Side-chain replacements in a minibinder against a Clp ATPase C-terminal domain

The surface covered by the binder was a largely helical face of a Clp ATPase C-terminal domain-containing protein, with a hydrophobic middle and polar and charged residues around the rim. The target came from unclassified sequences and may be one domain of a longer protein. All structures and binding outcomes here were computed, and none was measured in an experiment.

Target sequence: MTLKLERIRQRFLHNHRAGLTFSPAVVEAIAARSTDSDSGARSIDHILAGTLMPELAAYVLDRMAANDPVEHLDVDLGTGGNFIYRSPSADESALAV

Starting binder, 80 residues: MSKSKKIKKRLERIKEYAAYFIAHIVELHGGDDDDLSEILDEVDKVVPKFETVENEKDIKKFVKKAKKLIIKAVNKIEKK

The binder lay on this face with its first and third helices. From the first, Phe21 reached among target Phe12, His16, Met53, Leu56, Ala57 and Val60, while Glu27 paired with target Arg11. The third ran alongside target Gly50 to Ala65, its Lys67 forming a salt bridge with target Asp62. Each design was made from, and compared with, the best one so far, called the parent sequence.

The first design combined H29Y and E78A, and predicted binding was essentially unchanged. In helix 1, Tyr29 kept the histidine's contact with target His46, reached Ala49 and hydrogen-bonded to the backbone of Gly50. Binder position 78 only grazed the target with either side chain. The added contacts brought no net gain, and the parent sequence stayed.

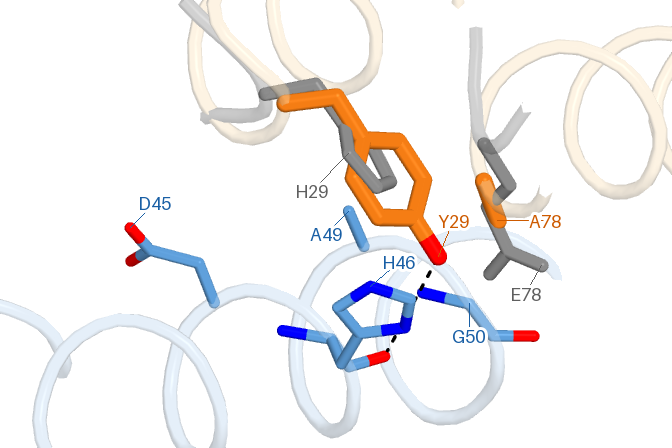
H29Y and E78A near target His46, Ala49 and Gly50, with old side chains in gray, new ones in orange and target residues in blue. The close-ups each come from a single predicted structure, whose polar contacts are dashed; the description keeps to bonds found in a majority of the models.

Y20A, H24E and V63L were together predicted to be tolerated, but were not kept. In helix 1, Ala20 still met target Asn15 but lost His16, and Glu24 held target Arg11 and Met53 but lost Ile8. Binder Leu63 added target Asp62 to its neighbours. The large ring at binder position 20 appeared dispensable.

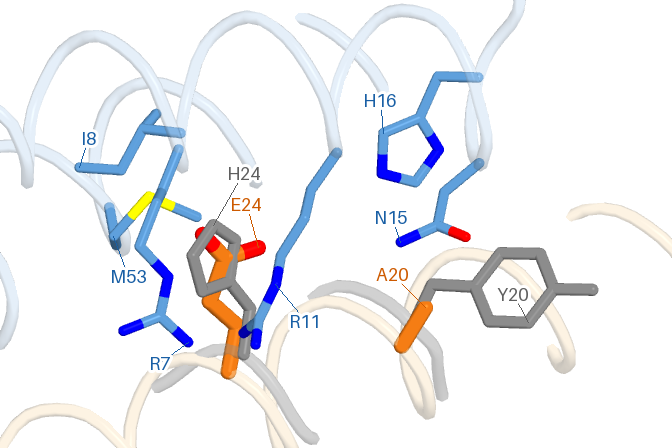
H24E and Y20A beside target Ile8, Arg11, Asn15, His16 and Met53.

With R10N, E56L and I59E, predicted affinity fell. Binder Arg10 had hydrogen-bonded to the backbone of target Met64 and Ala65 and rested against Asn67; the shorter asparagine kept only the Met64 bond. In helix 3, Leu56 made no lasting contact, and Glu59 put a carboxylate where isoleucine had met target Ala65. The carbonyls at the end of a helix generally suit positive charge, so the shift toward negative charge may have hurt.

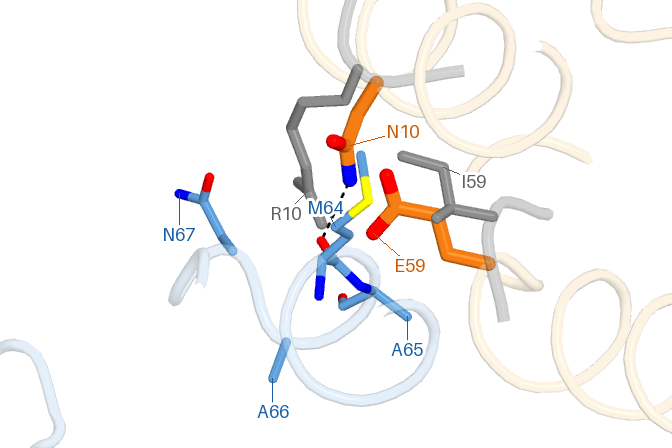
R10N and I59E around target Met64, Ala65 and Asn67.

The design carrying F21R and K67R came out far behind in the prediction. Of the pocket that had surrounded binder Phe21, the arginine touched only target Ala57, and binder Ala18 and Ile25 also lost packing. Binder Arg67 preserved the salt bridge to target Asp62, which made a charge in the hydrophobic pocket the likelier cause.

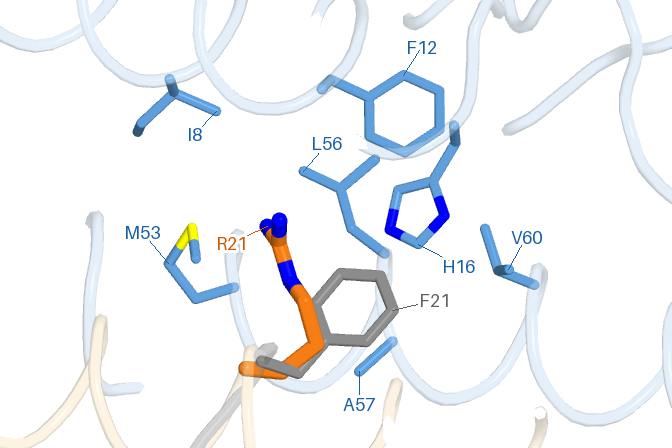
F21R among target Phe12, His16, Met53, Leu56, Ala57 and Val60.

F21L, A66L and I70T underperformed in silico. Binder Leu21 retained target His16, Ala57 and Val60 but no longer reached Phe12, Met53 or Leu56. In helix 3, Leu66 settled against target Leu61, and Thr70 stayed on target Pro54 with less nonpolar surface to offer. Hydrophobicity alone was perhaps insufficient in the pocket, though the other replacements could have contributed.

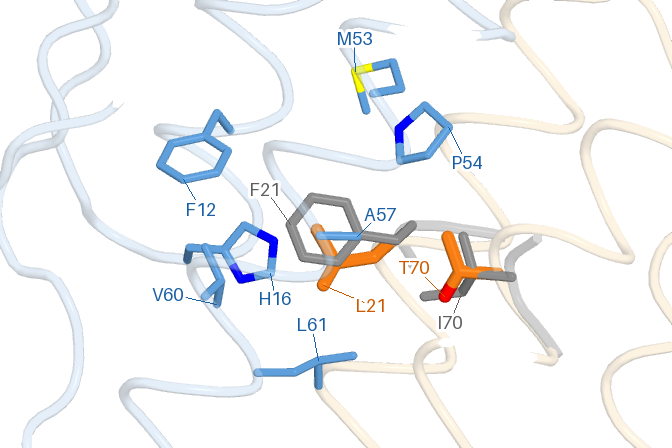
F21L and I70T with target Phe12, His16, Met53, Pro54 and Ala57.

Predicted binding was reduced by Y17R, F21N and E27K. Binder Asn21 hydrogen-bonded to target His16 but otherwise touched only Ala57. Reversing the charge at binder position 27 removed the salt bridge to target Arg11. Binder Arg17 kept the tyrosine's partners and added a bond to the backbone of target Asn15, apparently too little to compensate.

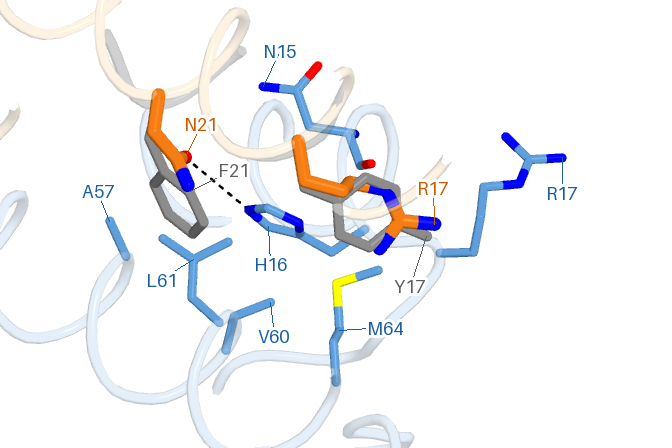
F21N and Y17R near target Asn15, His16, Ala57 and Met64.

The combination of F21H, K60L and K67Y was predicted to be severely damaging. The binder could not be placed reliably, so there were no new contacts to read. Its Lys60 had been peripheral, but it had given up both the phenyl ring in the pocket and the charge facing target Asp62, and either loss could have mattered.

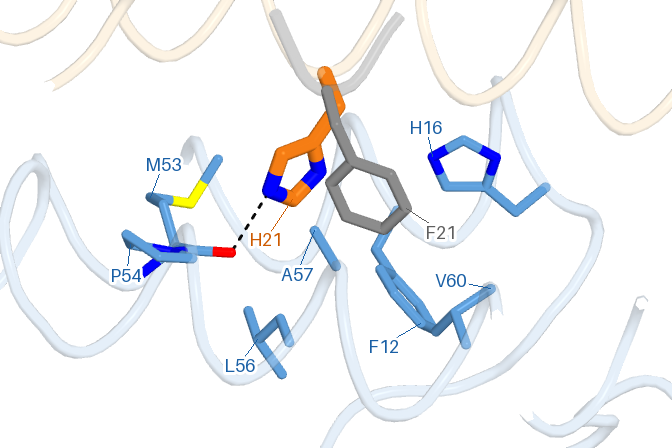
F21H with target Phe12, His16, Met53, Leu56, Ala57 and Val60.

Y20D with V63I left predicted affinity about level, and neither was retained. Binder Asp20 formed a salt bridge with target Arg11 and hydrogen bonds with Asn15 and His16, while binder Ile63 met target Leu61 and Ala65 as valine had. Exposed polar bonds compete with water, and some packing was lost elsewhere, which may explain the even result.

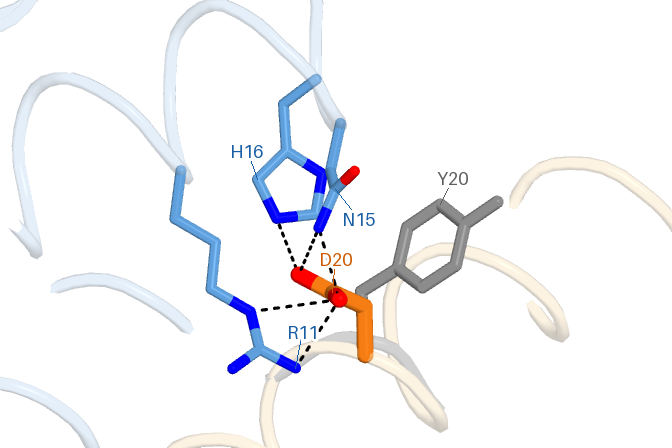
Y20D facing target Arg11, Asn15 and His16.

A design with I14L, A18M and K60M came out behind in the prediction. Binder Leu14 kept target Met64 and gained Leu61, but binder Met18 lost the alanine's contact with that same leucine. Met60, in helix 3, found no stable partner. A longer side chain thus did not guarantee more packing, although the cost could not be assigned to one replacement.

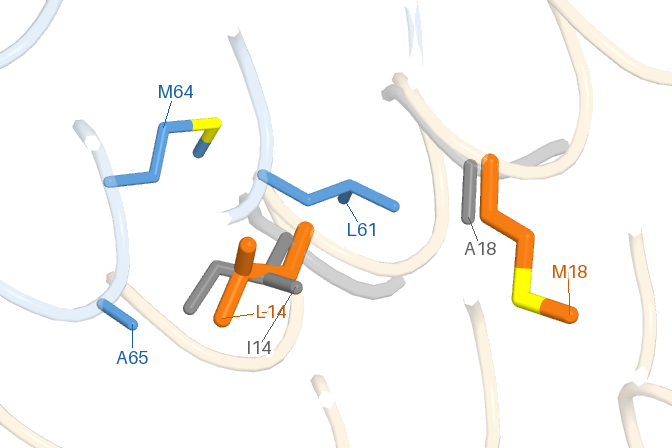
I14L and A18M beside target Leu61, Met64 and Ala65.

Y17S, A18F and F21Y performed about like the parent sequence in silico and were not adopted. Binder Tyr21 stayed against target Met53, Leu56 and Ala57 and hydrogen-bonded to His16, while losing Phe12 and Val60. Binder Ser17 kept only target Met64, and binder Phe18 merely brushed target Leu61. A six-membered aromatic ring seemed to preserve enough of the fit in the pocket.

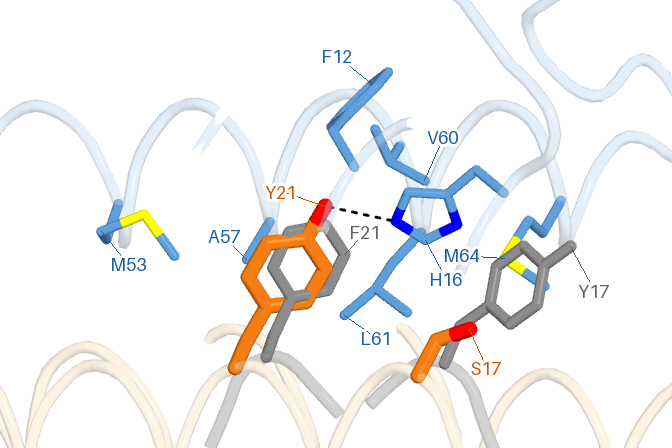
F21Y and Y17S among target Phe12, His16, Met53, Ala57 and Met64.

When F21Y came with A18G and I71N, predicted affinity fell. Binder Tyr21 again bonded to target His16, but now also missed Leu56. Binder Gly18 hardly reached target Leu61, and binder position 71 remained marginal to target Pro54. Since tyrosine had been tolerated before, its companions were the likelier cause: glycine and asparagine both tend to weaken helices.

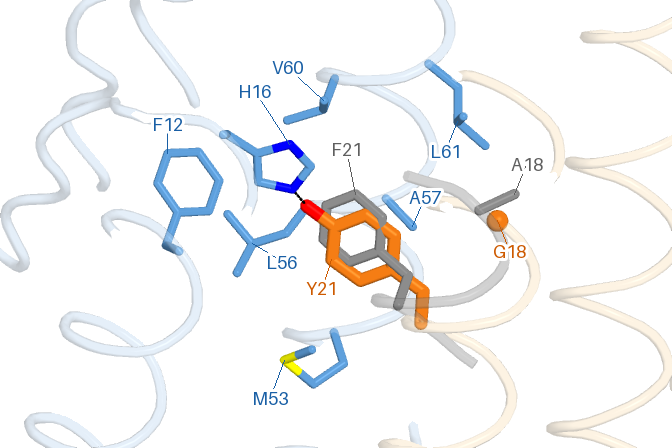
F21Y and A18G near target His16, Met53, Leu56, Ala57 and Leu61.

R10Y, I59W and K67N sharply reduced predicted binding, and no trustworthy arrangement of the complex emerged. In the parent sequence these positions had gripped the target from Asp62 to Asn67. Removing two positive charges and introducing two bulky rings plausibly disrupted that end of the interface, even with binder Phe21 intact.

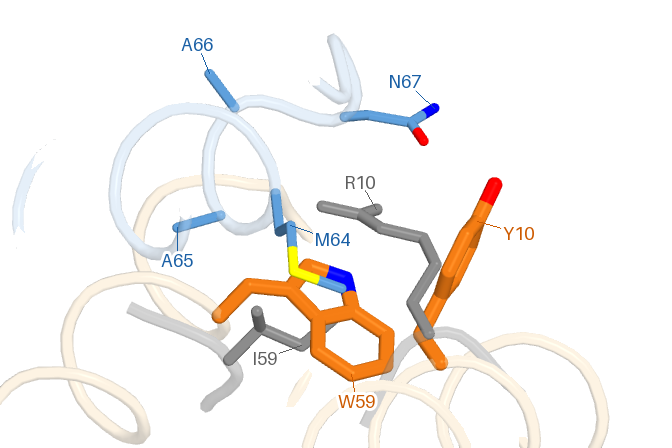
R10Y and I59W, laid onto the pose of the parent sequence, near target Met64, Ala65 and Asn67.

With Y20A and L28I, predicted affinity rose, and this design became the parent sequence. In helix 1, Leu28 had touched target Leu48 and Ala49; isoleucine gave up Leu48, kept Ala49 and gained Ile8, Asp45 and Met53. Binder Ala20 again met only target Asn15. Y20A had already appeared in a neutral design, so a closer fit of the branched isoleucine was the likelier explanation, though it was never tested alone.

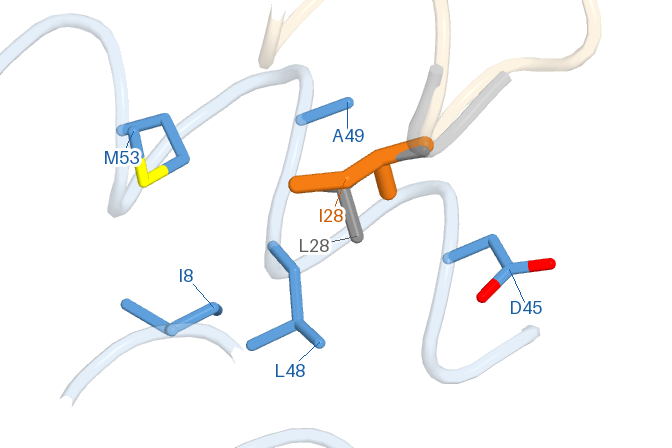
L28I among target Ile8, Asp45, Leu48, Ala49 and Met53.

R10K, I14V and Y17D were predicted to be tolerated, without displacing the parent sequence. Binder Lys10 kept a positive charge at the end of the target helix, hydrogen-bonding to the Met64 backbone and to Asn67. Binder Val14 still touched target Met64, and binder Asp17 held target His16 and Met64 while losing Val60. That tyrosine, too, looked replaceable.

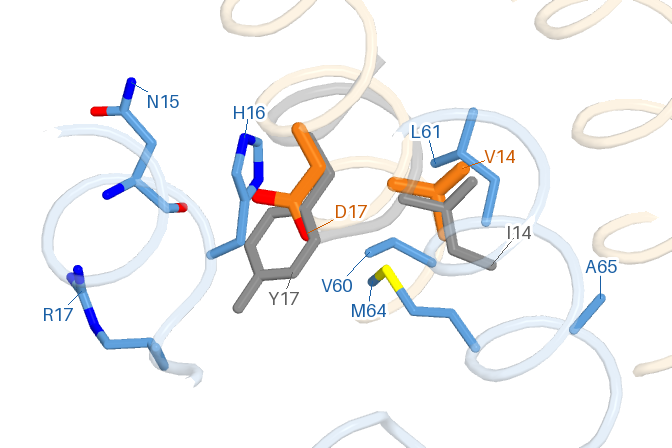
Y17D and I14V beside target His16, Val60 and Met64.

Pairing H24E with F50Y made no appreciable difference to predicted binding, so the parent sequence stood. Binder Glu24 once more kept target Arg11 and Met53 and let go of Ile8. Position 50, in the binder's second helix, had no sustained contact with the target as either residue.

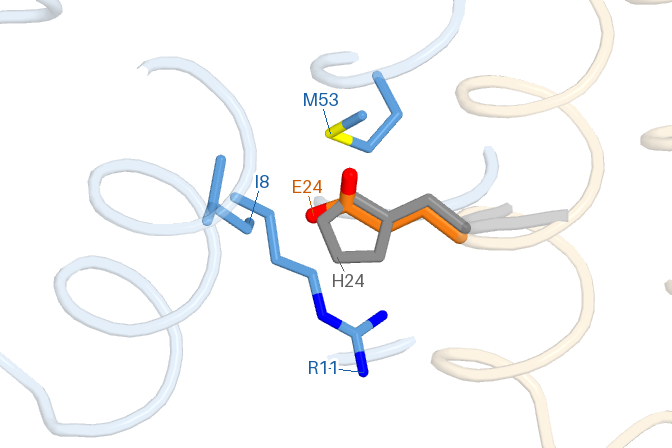
H24E with target Ile8, Arg11 and Met53.

H24E, H29G and E78N came out ahead in the prediction, and all three were carried forward. Binder Glu24 behaved as before, Gly29 largely withdrew from target Ala49, and binder Asn78 lost the glutamate's hydrogen bond to target His46. Elsewhere, binder Ile70 gained target Ala57 and binder Ile77 gained target Ala49, while the binder's Ile28 and Ile59 lost some packing. As H24E had appeared in two neutral designs, the smaller residues at 29 and 78 may have let helix 3 settle differently.

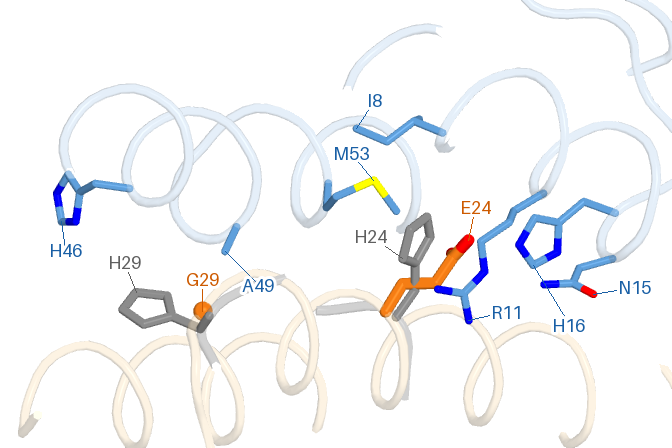
H24E and H29G near target Ile8, Arg11, His46, Ala49 and Met53.

Predicted binding was about unchanged by M1P, K3R and Y17A, and the design was set aside. The first two replacements lay at the binder's N-terminus, off the interface. Binder Ala17 kept target Met64 but lost Val60 and both the packing and the backbone hydrogen bond with His16, interactions that apparently counted for little.

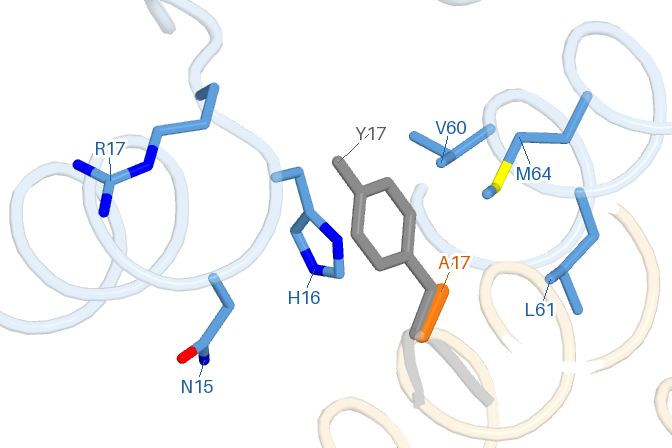
Y17A beside target His16, Val60 and Met64.

Y17A with P48E and A66M outperformed the parent sequence in silico and took its place. Binder Ala17 again touched only target Met64. Glu48, in helix 2, stayed off the target, and Met66, in helix 3, only skimmed target Leu61, as alanine had. The contacts did not explain the gain; removing a proline from a helix may have steadied the binder's own fold.

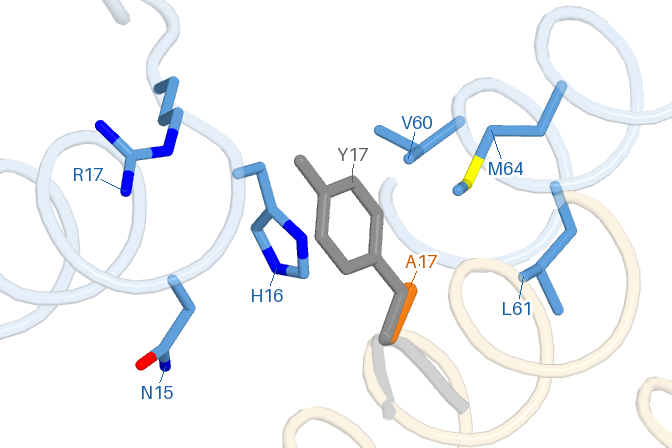
Y17A with target Asn15, His16, Val60, Leu61 and Met64.

That design was the best overall, far ahead of the start in the prediction and with a confidently modelled interface. It carried Y17A, Y20A, H24E, L28I, H29G, P48E, A66M and E78N.

Final binder: MSKSKKIKKRLERIKEAAAAFIAEIVEIGGGDDDDLSEILDEVDKVVEKFETVENEKDIKKFVKKMKKLIIKAVNKINKK

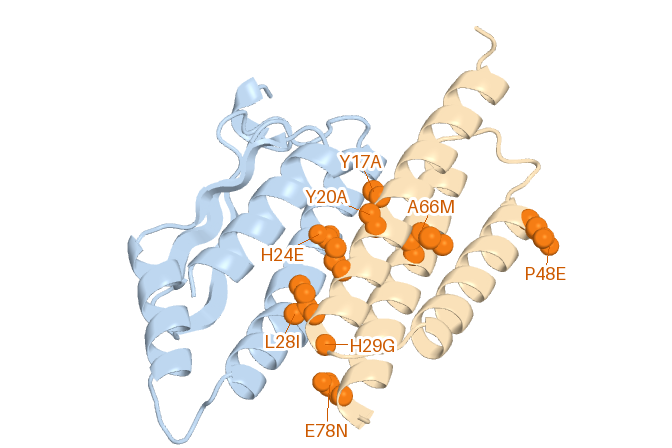
The whole final complex, with the target in pale blue, the binder in pale orange and side chains that differ from the start as orange spheres.

The predictions favored a binder built around Phe21, seated in the target pocket of Phe12, His16, Met53, Leu56, Ala57 and Val60. Only tyrosine was ever tolerated in its place, and only in one of two designs. Around it they favored branched hydrophobic residues: binder Ile28 between target Ile8, Ala49 and Met53, with the binder's Ile25, Ile70, Val74 and Ile77 covering target Ala49 to Ala57, and its Ile14, Ile59 and Val63 covering target Leu61 to Ala65. At the rim they favored complementary charge, with binder Glu27 against target Arg7 and Arg11, binder Lys67 against target Asp62, and arginine or lysine at binder position 10 by the end of the target helix. Small residues sufficed at binder positions 17, 20 and 29, where extra hydrogen bonds brought no evident benefit. Although replacements always came in groups, the predictions argued against arginine, asparagine, histidine or leucine at binder position 21, against removing or reversing those rim charges, and, more tentatively, against glutamate or tryptophan at binder position 59.